A phenylalanine lies among the aromatic and aliphatic side chains of a helical site on the target, a DnaJ domain-containing protein from an unclassified Endozoicomonas, with charged residues on either side. The binder is an antibody Fv. All structures and binding outcomes here are predictions, untested by experiment.

Target: MTHIAQLLERYNRLLIDPNLSDFKIQGIPGRDEFRKKYKKLVLRIHPDKAGKDKEELFKTIFPICEELMEKL

Starting Fv: VH: QVQLVESGGGSVQPGRSLRLSCEASGFTFSDYNMHWVRQPPGKGLEWVSSITKDSEYIAYADSVKGRFTISRDNARNSLYLQMNSLRLEDTAFYYCAKLDFLSEDEGDGSFYWGQGTLVTVSS VL: QSVLTQPPSASGTPGQRVTISCSGSSSLIRMSDIYWYQQLPGTAPKLLIYRDDGRQSGVPDRFSGSRSGTSASLAISGLRSEDEADYYCAARDYREPGRAVFGTGTKVTVL

The predicted pose of the binder on its target:
Amino acid sequence: MTHIAQLLERYNRLLIDPNLSDFKIQGIPGRDEFRKKYKKLVLRIHPDKAGKDKEELFKTIFPICEELMEKL
Amino acid sequence: QVQLVESGGGSVQPGRSLRLSCEASGFTFSDYNMHWVRQPPGKGLEWVSSITKDSEYIAYADSVKGRFTISRDNARNSLYLQMNSLRLEDTAFYYCAKLDFLSEDEGDGSFYWGQGTLVTVSS
Amino acid sequence: QSVLTQPPSASGTPGQRVTISCSGSSSLIRMSDIYWYQQLPGTAPKLLIYRDDGRQSGVPDRFSGSRSGTSASLAISGLRSEDEADYYCAARDYREPGRAVFGTGTKVTVL
């Protein structure tokens, strides 16, 4: 399994909230496609929009998004 | 049209305090996040602080954190910056700003500010 | 704290092409869209380029933006005397999305 595929599996597994299911990714996206998607996710879950309820999700998923943007 | 009018600047010695005010018009102030941006004379732009429309999230530049406090009064269409423990490096024009790329939908990136108010910190 | 670095100055004669770079940490540049502003003396910054390469309405097509790896660039082709101004890149820091980062600024001089 490629490193990108492992990162995407971890990314998808963190999106447990049904309201975030549209941010899950099937297959390997292009870099620009992924950038558009994670930007919307971050704005949805970051504390300045969503309050502290999503803080732990943000802290865990954002480094994965950073690494995906590097590898894609 | 968006209009932002800053006031409350002046000359003070290091360690003193000033309170800046900004009166907004031409848009529904309570719908937008608001910001302070500063520019030392002849120097570049520096973001200072942001506050969400409901005041539930506030952010500060590291250089002012712990000394400056942003607040807003949506009923008066007003934004405030309380500046304590002022330092020489705080000398700048201070602008109340509406920065659309910092909005929830990122807008088109429009950047609105007023005439600014000068804060001078000197011995 | 995140920084966007620009050359402090750039110059050209009328008709030439001037390019201004904007660099920062790879995370900041990769994770963010880049905006470009023109500031004439004594005025508020005016948006030129949004989201890396989108030209704002009313901006001449001789202004263009681009991204390459961990840097972004503003190009001014067909340089004119009215282009003499300060230019700033800017980005939203998605690690702390309430924060903006402005570039260090580039003074463009038309010789």

Numbering is sequential along each chain. Binder residues are labelled heavy-chain or light-chain, and unlabelled residues belong to the target. Initially, light-chain M31 lies against Y38, F62, C65, E66 and M69, while light-chain R95 touches F62 and pairs with E66. Each mutant is compared with the parent, the best design so far.

## Mutant 1: CDR-L1

Swap in light-chain R30->L and the binder ends up stronger in the prediction. The leucine keeps the backbone hydrogen bond to R35 and the contact with M69, but leaves E70. Removing a positive charge near R31 and R35 may help. The pose also shifts, bringing heavy-chain E104 against L43 and breaking the heavy-chain E106 salt bridge to K39, so the cause may not be local. This mutant becomes the parent.

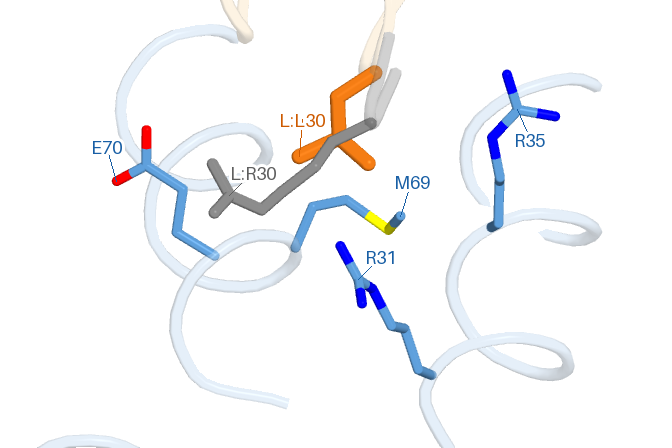
Light-chain R30->L beside R31, R35, M69 and E70, with the old side chain gray, the new one orange and target residues blue. Only one of the repeated predictions is pictured each time, with dashes for its possible hydrogen bonds; the description keeps to bonds found in a majority of the models.

## Mutant 2: CDR-H2, L1 and L3

Combining heavy-chain Y57->K with light-chain D33->L and R95->L yields a binder predicted to grip far less firmly. No reliable pose emerges. In the parent, the tyrosine touches P47 and E55, the aspartate pairs with R35 and K39, and the arginine pairs with E66. Leucines cannot replace those salt bridges, a plausible cause. The parent stands.

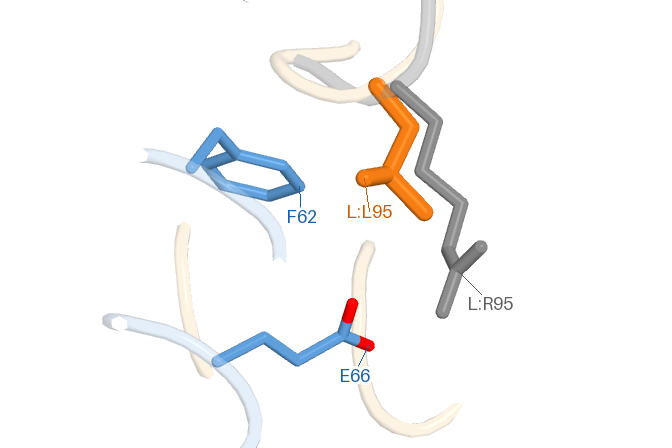
Light-chain R95->L near F62 and E66, with the mutant laid onto the parent's pose.

## Mutant 3: CDR-L1 and L3

In silico, affinity falls sharply with light-chain L30->E, M31->V and R95->G. The complex cannot be modelled with confidence. Valine probably lacks methionine's reach between Y38 and M69, glycine offers nothing to F62 or E66, and glutamate brings negative charge near E70. All are discarded.

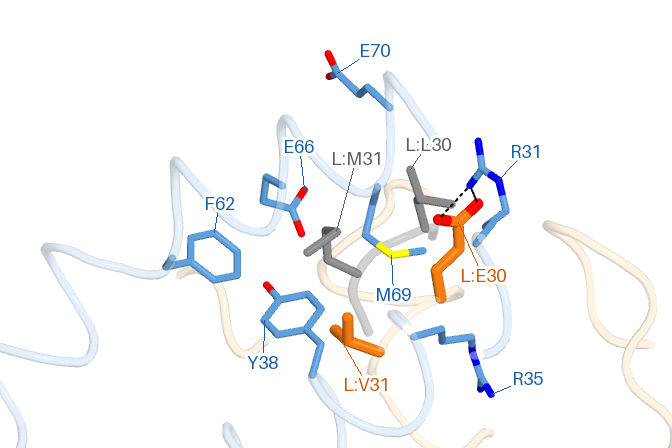
Light-chain M31->V and L30->E among R35, Y38, F62, E66, M69 and E70.

## Mutant 4: CDR-H3 and L1

The binder bearing heavy-chain L102->I and light-chain S32->Y is predicted to stick much worse than the parent. Isoleucine retains L43 and H46 but loses D48 and K49, including a backbone hydrogen bond to the latter. The tyrosine keeps serine's backbone bond to R35 and reaches F62. Either the altered branching or the added bulk could be responsible, and neither is kept.

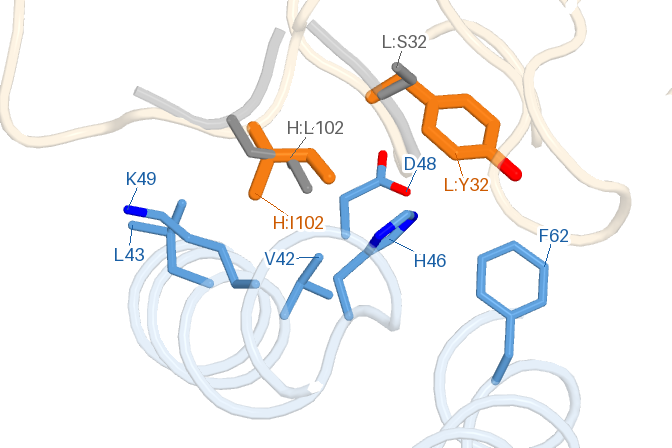
Heavy-chain L102->I and light-chain S32->Y with L43, H46, D48, K49 and F62.

## Mutant 5: CDR-H3 and L1

With heavy-chain E104->D and E106->P and light-chain L30->R, predicted binding holds steady. Aspartate still touches L43, and neither glutamate nor proline makes a lasting contact at heavy-chain 106. The restored arginine keeps R35 and M69, which suggests that leucine's earlier advantage depends on context. The parent is unchanged.

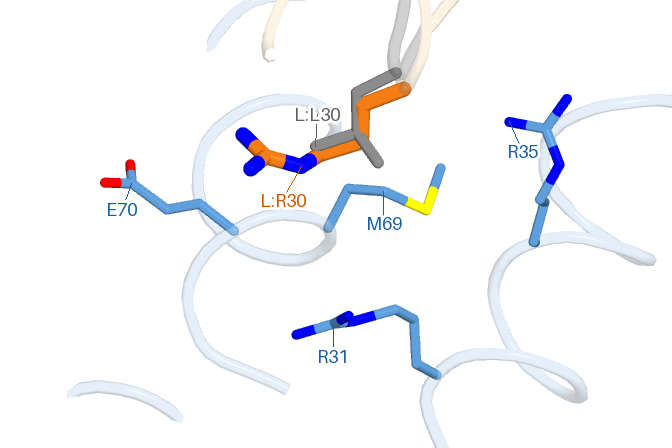
Light-chain L30->R beside R31, R35, M69 and E70.

## Mutant 6: CDR-L1 and L3

Calculations indicate that light-chain S32->E and G98->R strongly disfavor complex formation. The glutamate preserves the backbone bond to R35, and the arginine forms a salt bridge to D48, which glycine only grazed. However, light-chain M31 loses its backbone bond to Y38, and light-chain P97 leaves P47. The larger side chains may displace their loops, and both are dropped.

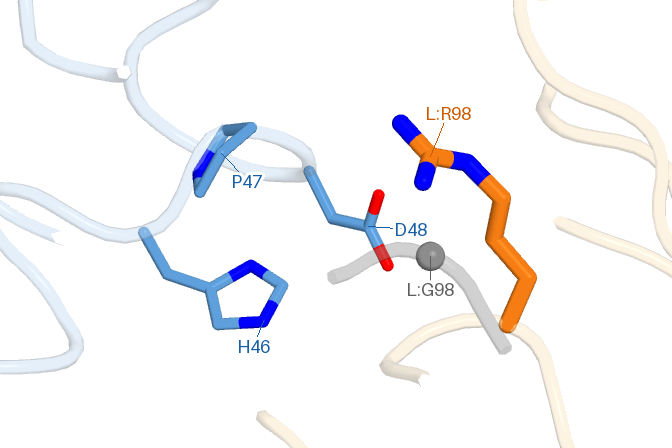
Light-chain G98->R near H46, P47 and D48.

## Mutant 7: CDR-H2 and L1

Introduce heavy-chain E56->T and Y57->H with light-chain D33->Y, and the modelled binder ends up far weaker. Threonine gives up the K52 salt bridge, while histidine loses P47 and scarcely reaches E55. The new tyrosine rests against K39 but cannot balance its charge or that of R35. These losses probably add up, and the parent stays.

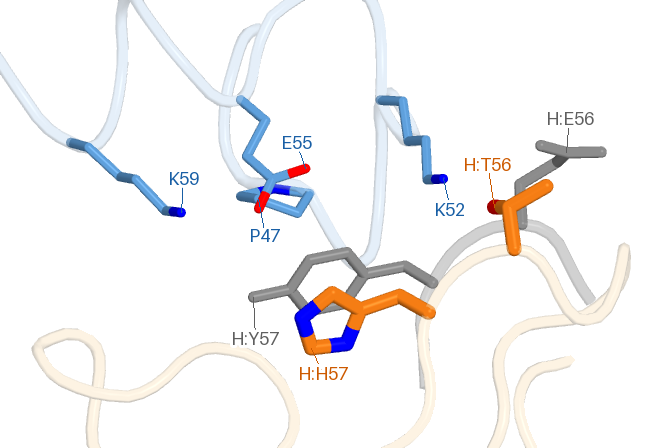
Heavy-chain Y57->H and E56->T near P47, K52 and E55.

## Mutant 8: CDR-L3

Pairing light-chain R92->K with Y94->L yields a binder expected to grip more firmly. Lysine keeps the D48 salt bridge and also nestles against that residue. Leucine gives up tyrosine's contacts with V42 and F58, retains H46 and F62, and adds a backbone hydrogen bond to H46. Heavy-chain L102 now reaches V42. The smaller side chains may let the loop seat better, and both are carried forward.

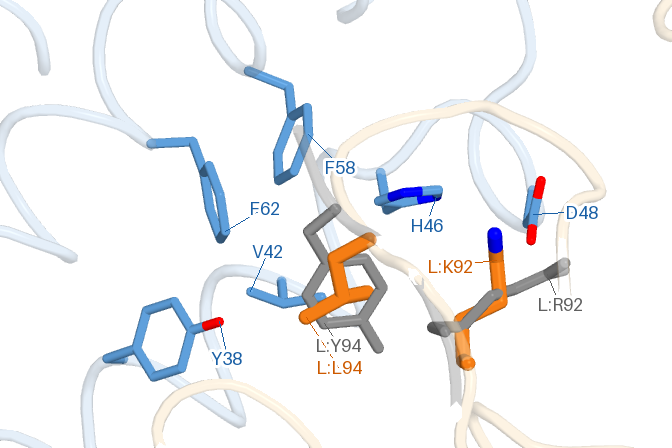
Light-chain Y94->L and R92->K with V42, H46, D48, F58 and F62.

## Mutant 9: CDR-H2 and H3

In silico, the affinity of the heavy-chain K53->H, E104->D mutant is on par with the parent's. Neither lysine nor histidine engages the target consistently, and the shorter acid still touches L43. The parent is retained.

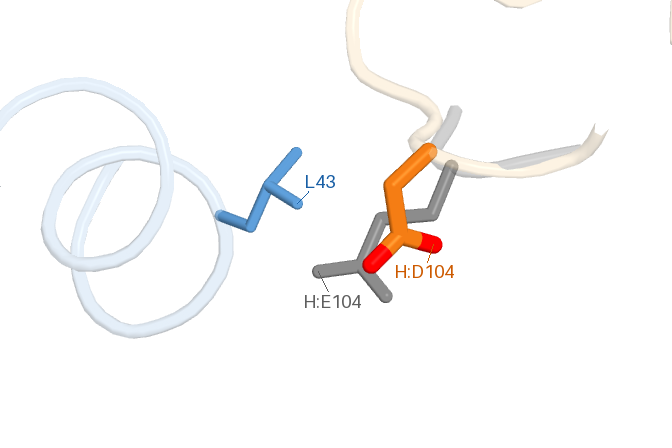
Heavy-chain E104->D beside L43.

## Mutant 10: CDR-L1 and L3

The binder bearing light-chain L30->H, D33->N and L94->F is predicted to stick worse than the parent. Histidine loses M69 and E70. Asparagine trades the R35 and K39 salt bridges for a hydrogen bond to K39, probably a poor exchange at this basic patch. Phenylalanine gains V42 as heavy-chain L102 leaves it, and loses the backbone bond to H46. None is adopted.

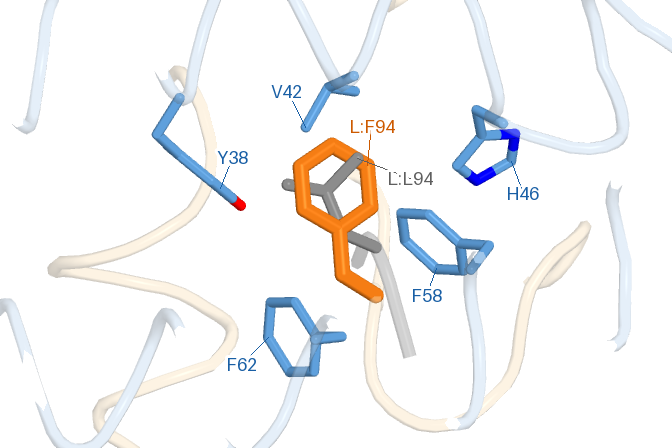
Light-chain L94->F among Y38, V42, H46, F58 and F62.

## Mutant 11: CDR-H2 and L3

With heavy-chain E56->F and light-chain R95->K, computed binding is about the same. Phenylalanine still lies against K52, though without glutamate's hydrogen bond to its backbone. Lysine reproduces both the F62 contact and the E66 salt bridge, suggesting that either long cation suffices. The parent stands.

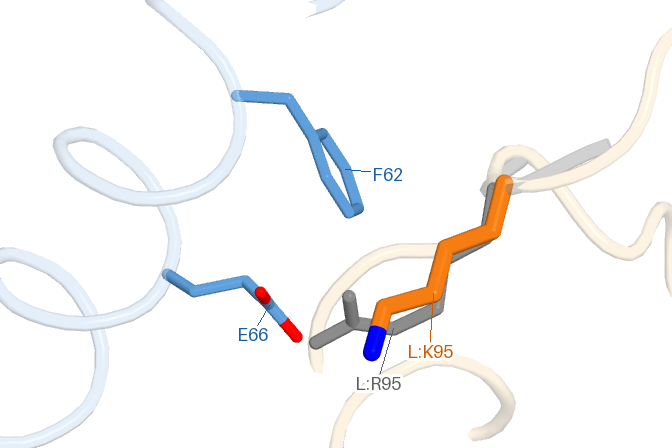
Light-chain R95->K beside F62 and E66.

## Mutant 12: CDR-H2 and H3

Calculations indicate that heavy-chain K53->H and D105->S are neutral toward complex formation. Neither position holds a persistent target contact before or after, which fits the result. The edits are not kept.

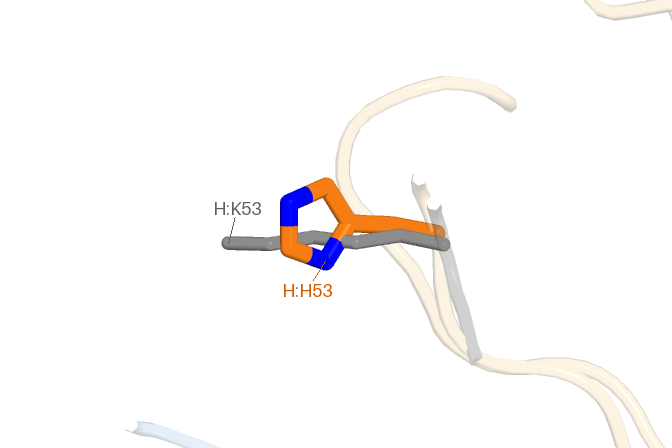
Heavy-chain K53->H, with no target residue close enough to draw.

## Mutant 13: CDR-H3, L1 and L3

Swap in heavy-chain E104->D with light-chain I29->M and G98->A, and the predicted binder ends up stronger. The edited positions behave as before, respectively touching L43, brushing R35 and making a backbone bond to D48, so their contacts do not explain the gain. Elsewhere, heavy-chain T52 meets D48 and light-chain S27 hydrogen-bonds to E66, while heavy-chain L102 leaves V42. Subtle loop repositioning may be involved. All three edits enter the parent.

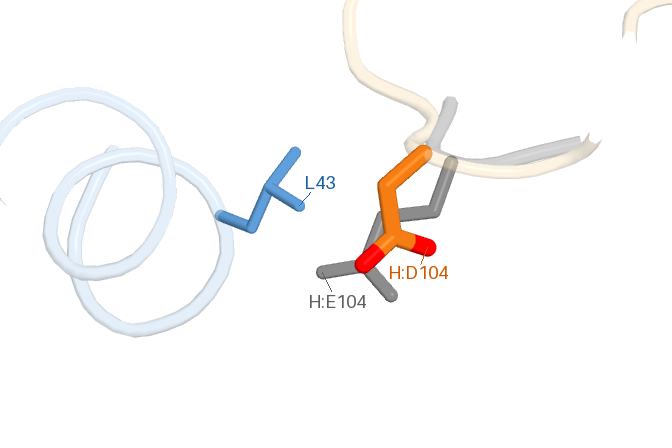
Heavy-chain E104->D next to L43.

## Mutant 14: CDR-H1 and L1

Heavy-chain N33->R with light-chain L30->T and S32->L yields a far looser predicted grip. Arginine replaces a hydrogen bond to the D48 backbone with a salt bridge, but heavy-chain T52 and light-chain K92 lose their packing there, perhaps through crowding. Threonine loses E70. Leucine keeps serine's backbone bond to R35, although light-chain D52 no longer pairs with that residue. The set is discarded.

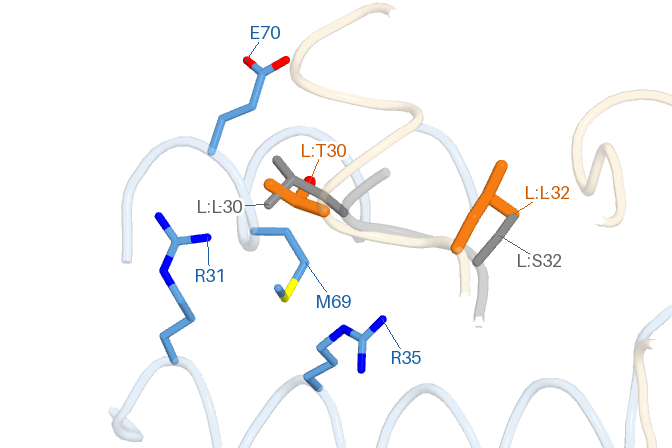
Light-chain L30->T and S32->L near R31, R35, M69 and E70.

## Mutant 15: CDR-H2

In silico, heavy-chain E56->R leaves affinity level with the parent's. The glutamate only skims G51 and K52, whereas arginine lies against K52 despite their like charges. This position seems largely indifferent to charge, and the parent stays.

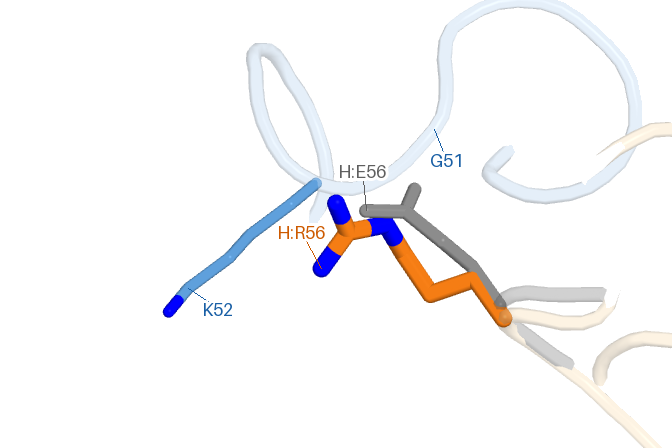
Heavy-chain E56->R beside G51 and K52.

## Mutant 16: CDR-L3

The binder bearing light-chain K92->Y and L94->F is expected to stick as well as the parent. Tyrosine replaces the D48 salt bridge with a hydrogen bond. Phenylalanine adds V42 and this time retains the backbone bond to H46. Elsewhere, heavy-chain E56 pairs with K52 while light-chain P97 and A98 release P47 and D48, so gains and losses may cancel. The parent is retained.

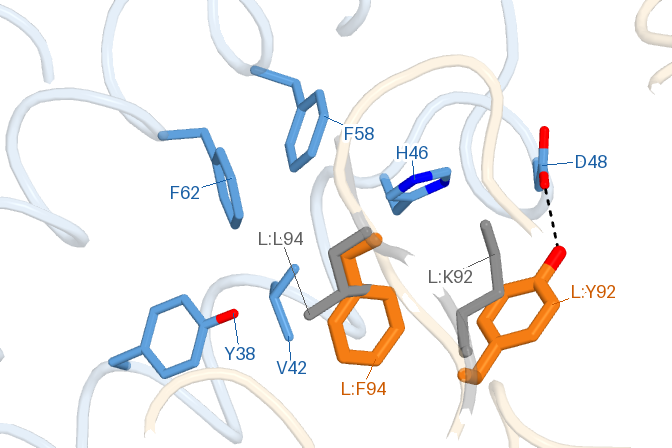
Light-chain L94->F and K92->Y with V42, H46, D48, F58 and F62.

## Mutant 17: CDR-L1

With light-chain L30->S and M31->L, predicted binding weakens. Serine keeps R35 and M69 but loses E70. Leucine preserves much of methionine's packing, yet loses C65 and the backbone bond to Y38, suggesting that an unbranched chain fits better. Neither is kept.

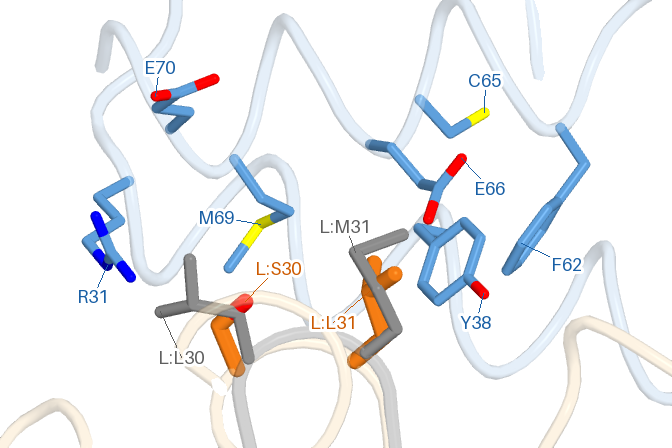
Light-chain M31->L and L30->S among Y38, F62, C65, E66, M69 and E70.

## The resulting design

Mutant 13 is the best overall, with a confidently modelled interface and far better predicted binding than the start. It carries heavy-chain E104->D and light-chain I29->M, R30->L, R92->K, Y94->L and G98->A.

Final Fv: VH: QVQLVESGGGSVQPGRSLRLSCEASGFTFSDYNMHWVRQPPGKGLEWVSSITKDSEYIAYADSVKGRFTISRDNARNSLYLQMNSLRLEDTAFYYCAKLDFLSDDEGDGSFYWGQGTLVTVSS VL: QSVLTQPPSASGTPGQRVTISCSGSSSLMLMSDIYWYQQLPGTAPKLLIYRDDGRQSGVPDRFSGSRSGTSASLAISGLRSEDEADYYCAAKDLREPARAVFGTGTKVTVL

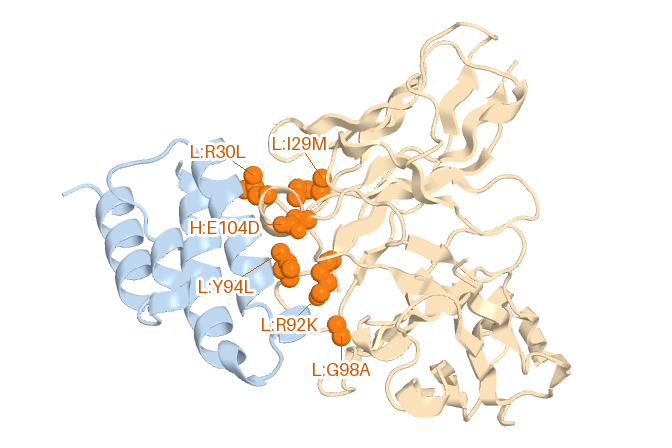
The whole final complex, with the target pale blue, the binder pale orange and side chains that differ from the start as orange spheres.

## What the target wants

Most edits come in groups, so single-position preferences are inferences. Around Y38, F62 and M69, the predictions favor flexible hydrophobic side chains: methionine at light-chain 31 and leucine at light-chain 30 and 94, with phenylalanine tolerable at the last. They favor charge complementarity alongside, with aspartate at light-chain 33 for R35 and K39, and arginine or lysine at light-chain 95 for E66.

Along the H46 to E55 stretch, they favor heavy-chain Y57 and L102, and lysine or another hydrogen-bond donor at light-chain 92 for D48. Heavy-chain 53, 56, 105 and 106 appear permissive.

The predictions argue against enlarging light-chain S32, neutralizing light-chain D33 or shortening light-chain M31. They also favor keeping light-chain 98 and heavy-chain 33 compact: arginine at either forms a salt bridge to D48, yet appears only in mutants with much weaker computed binding.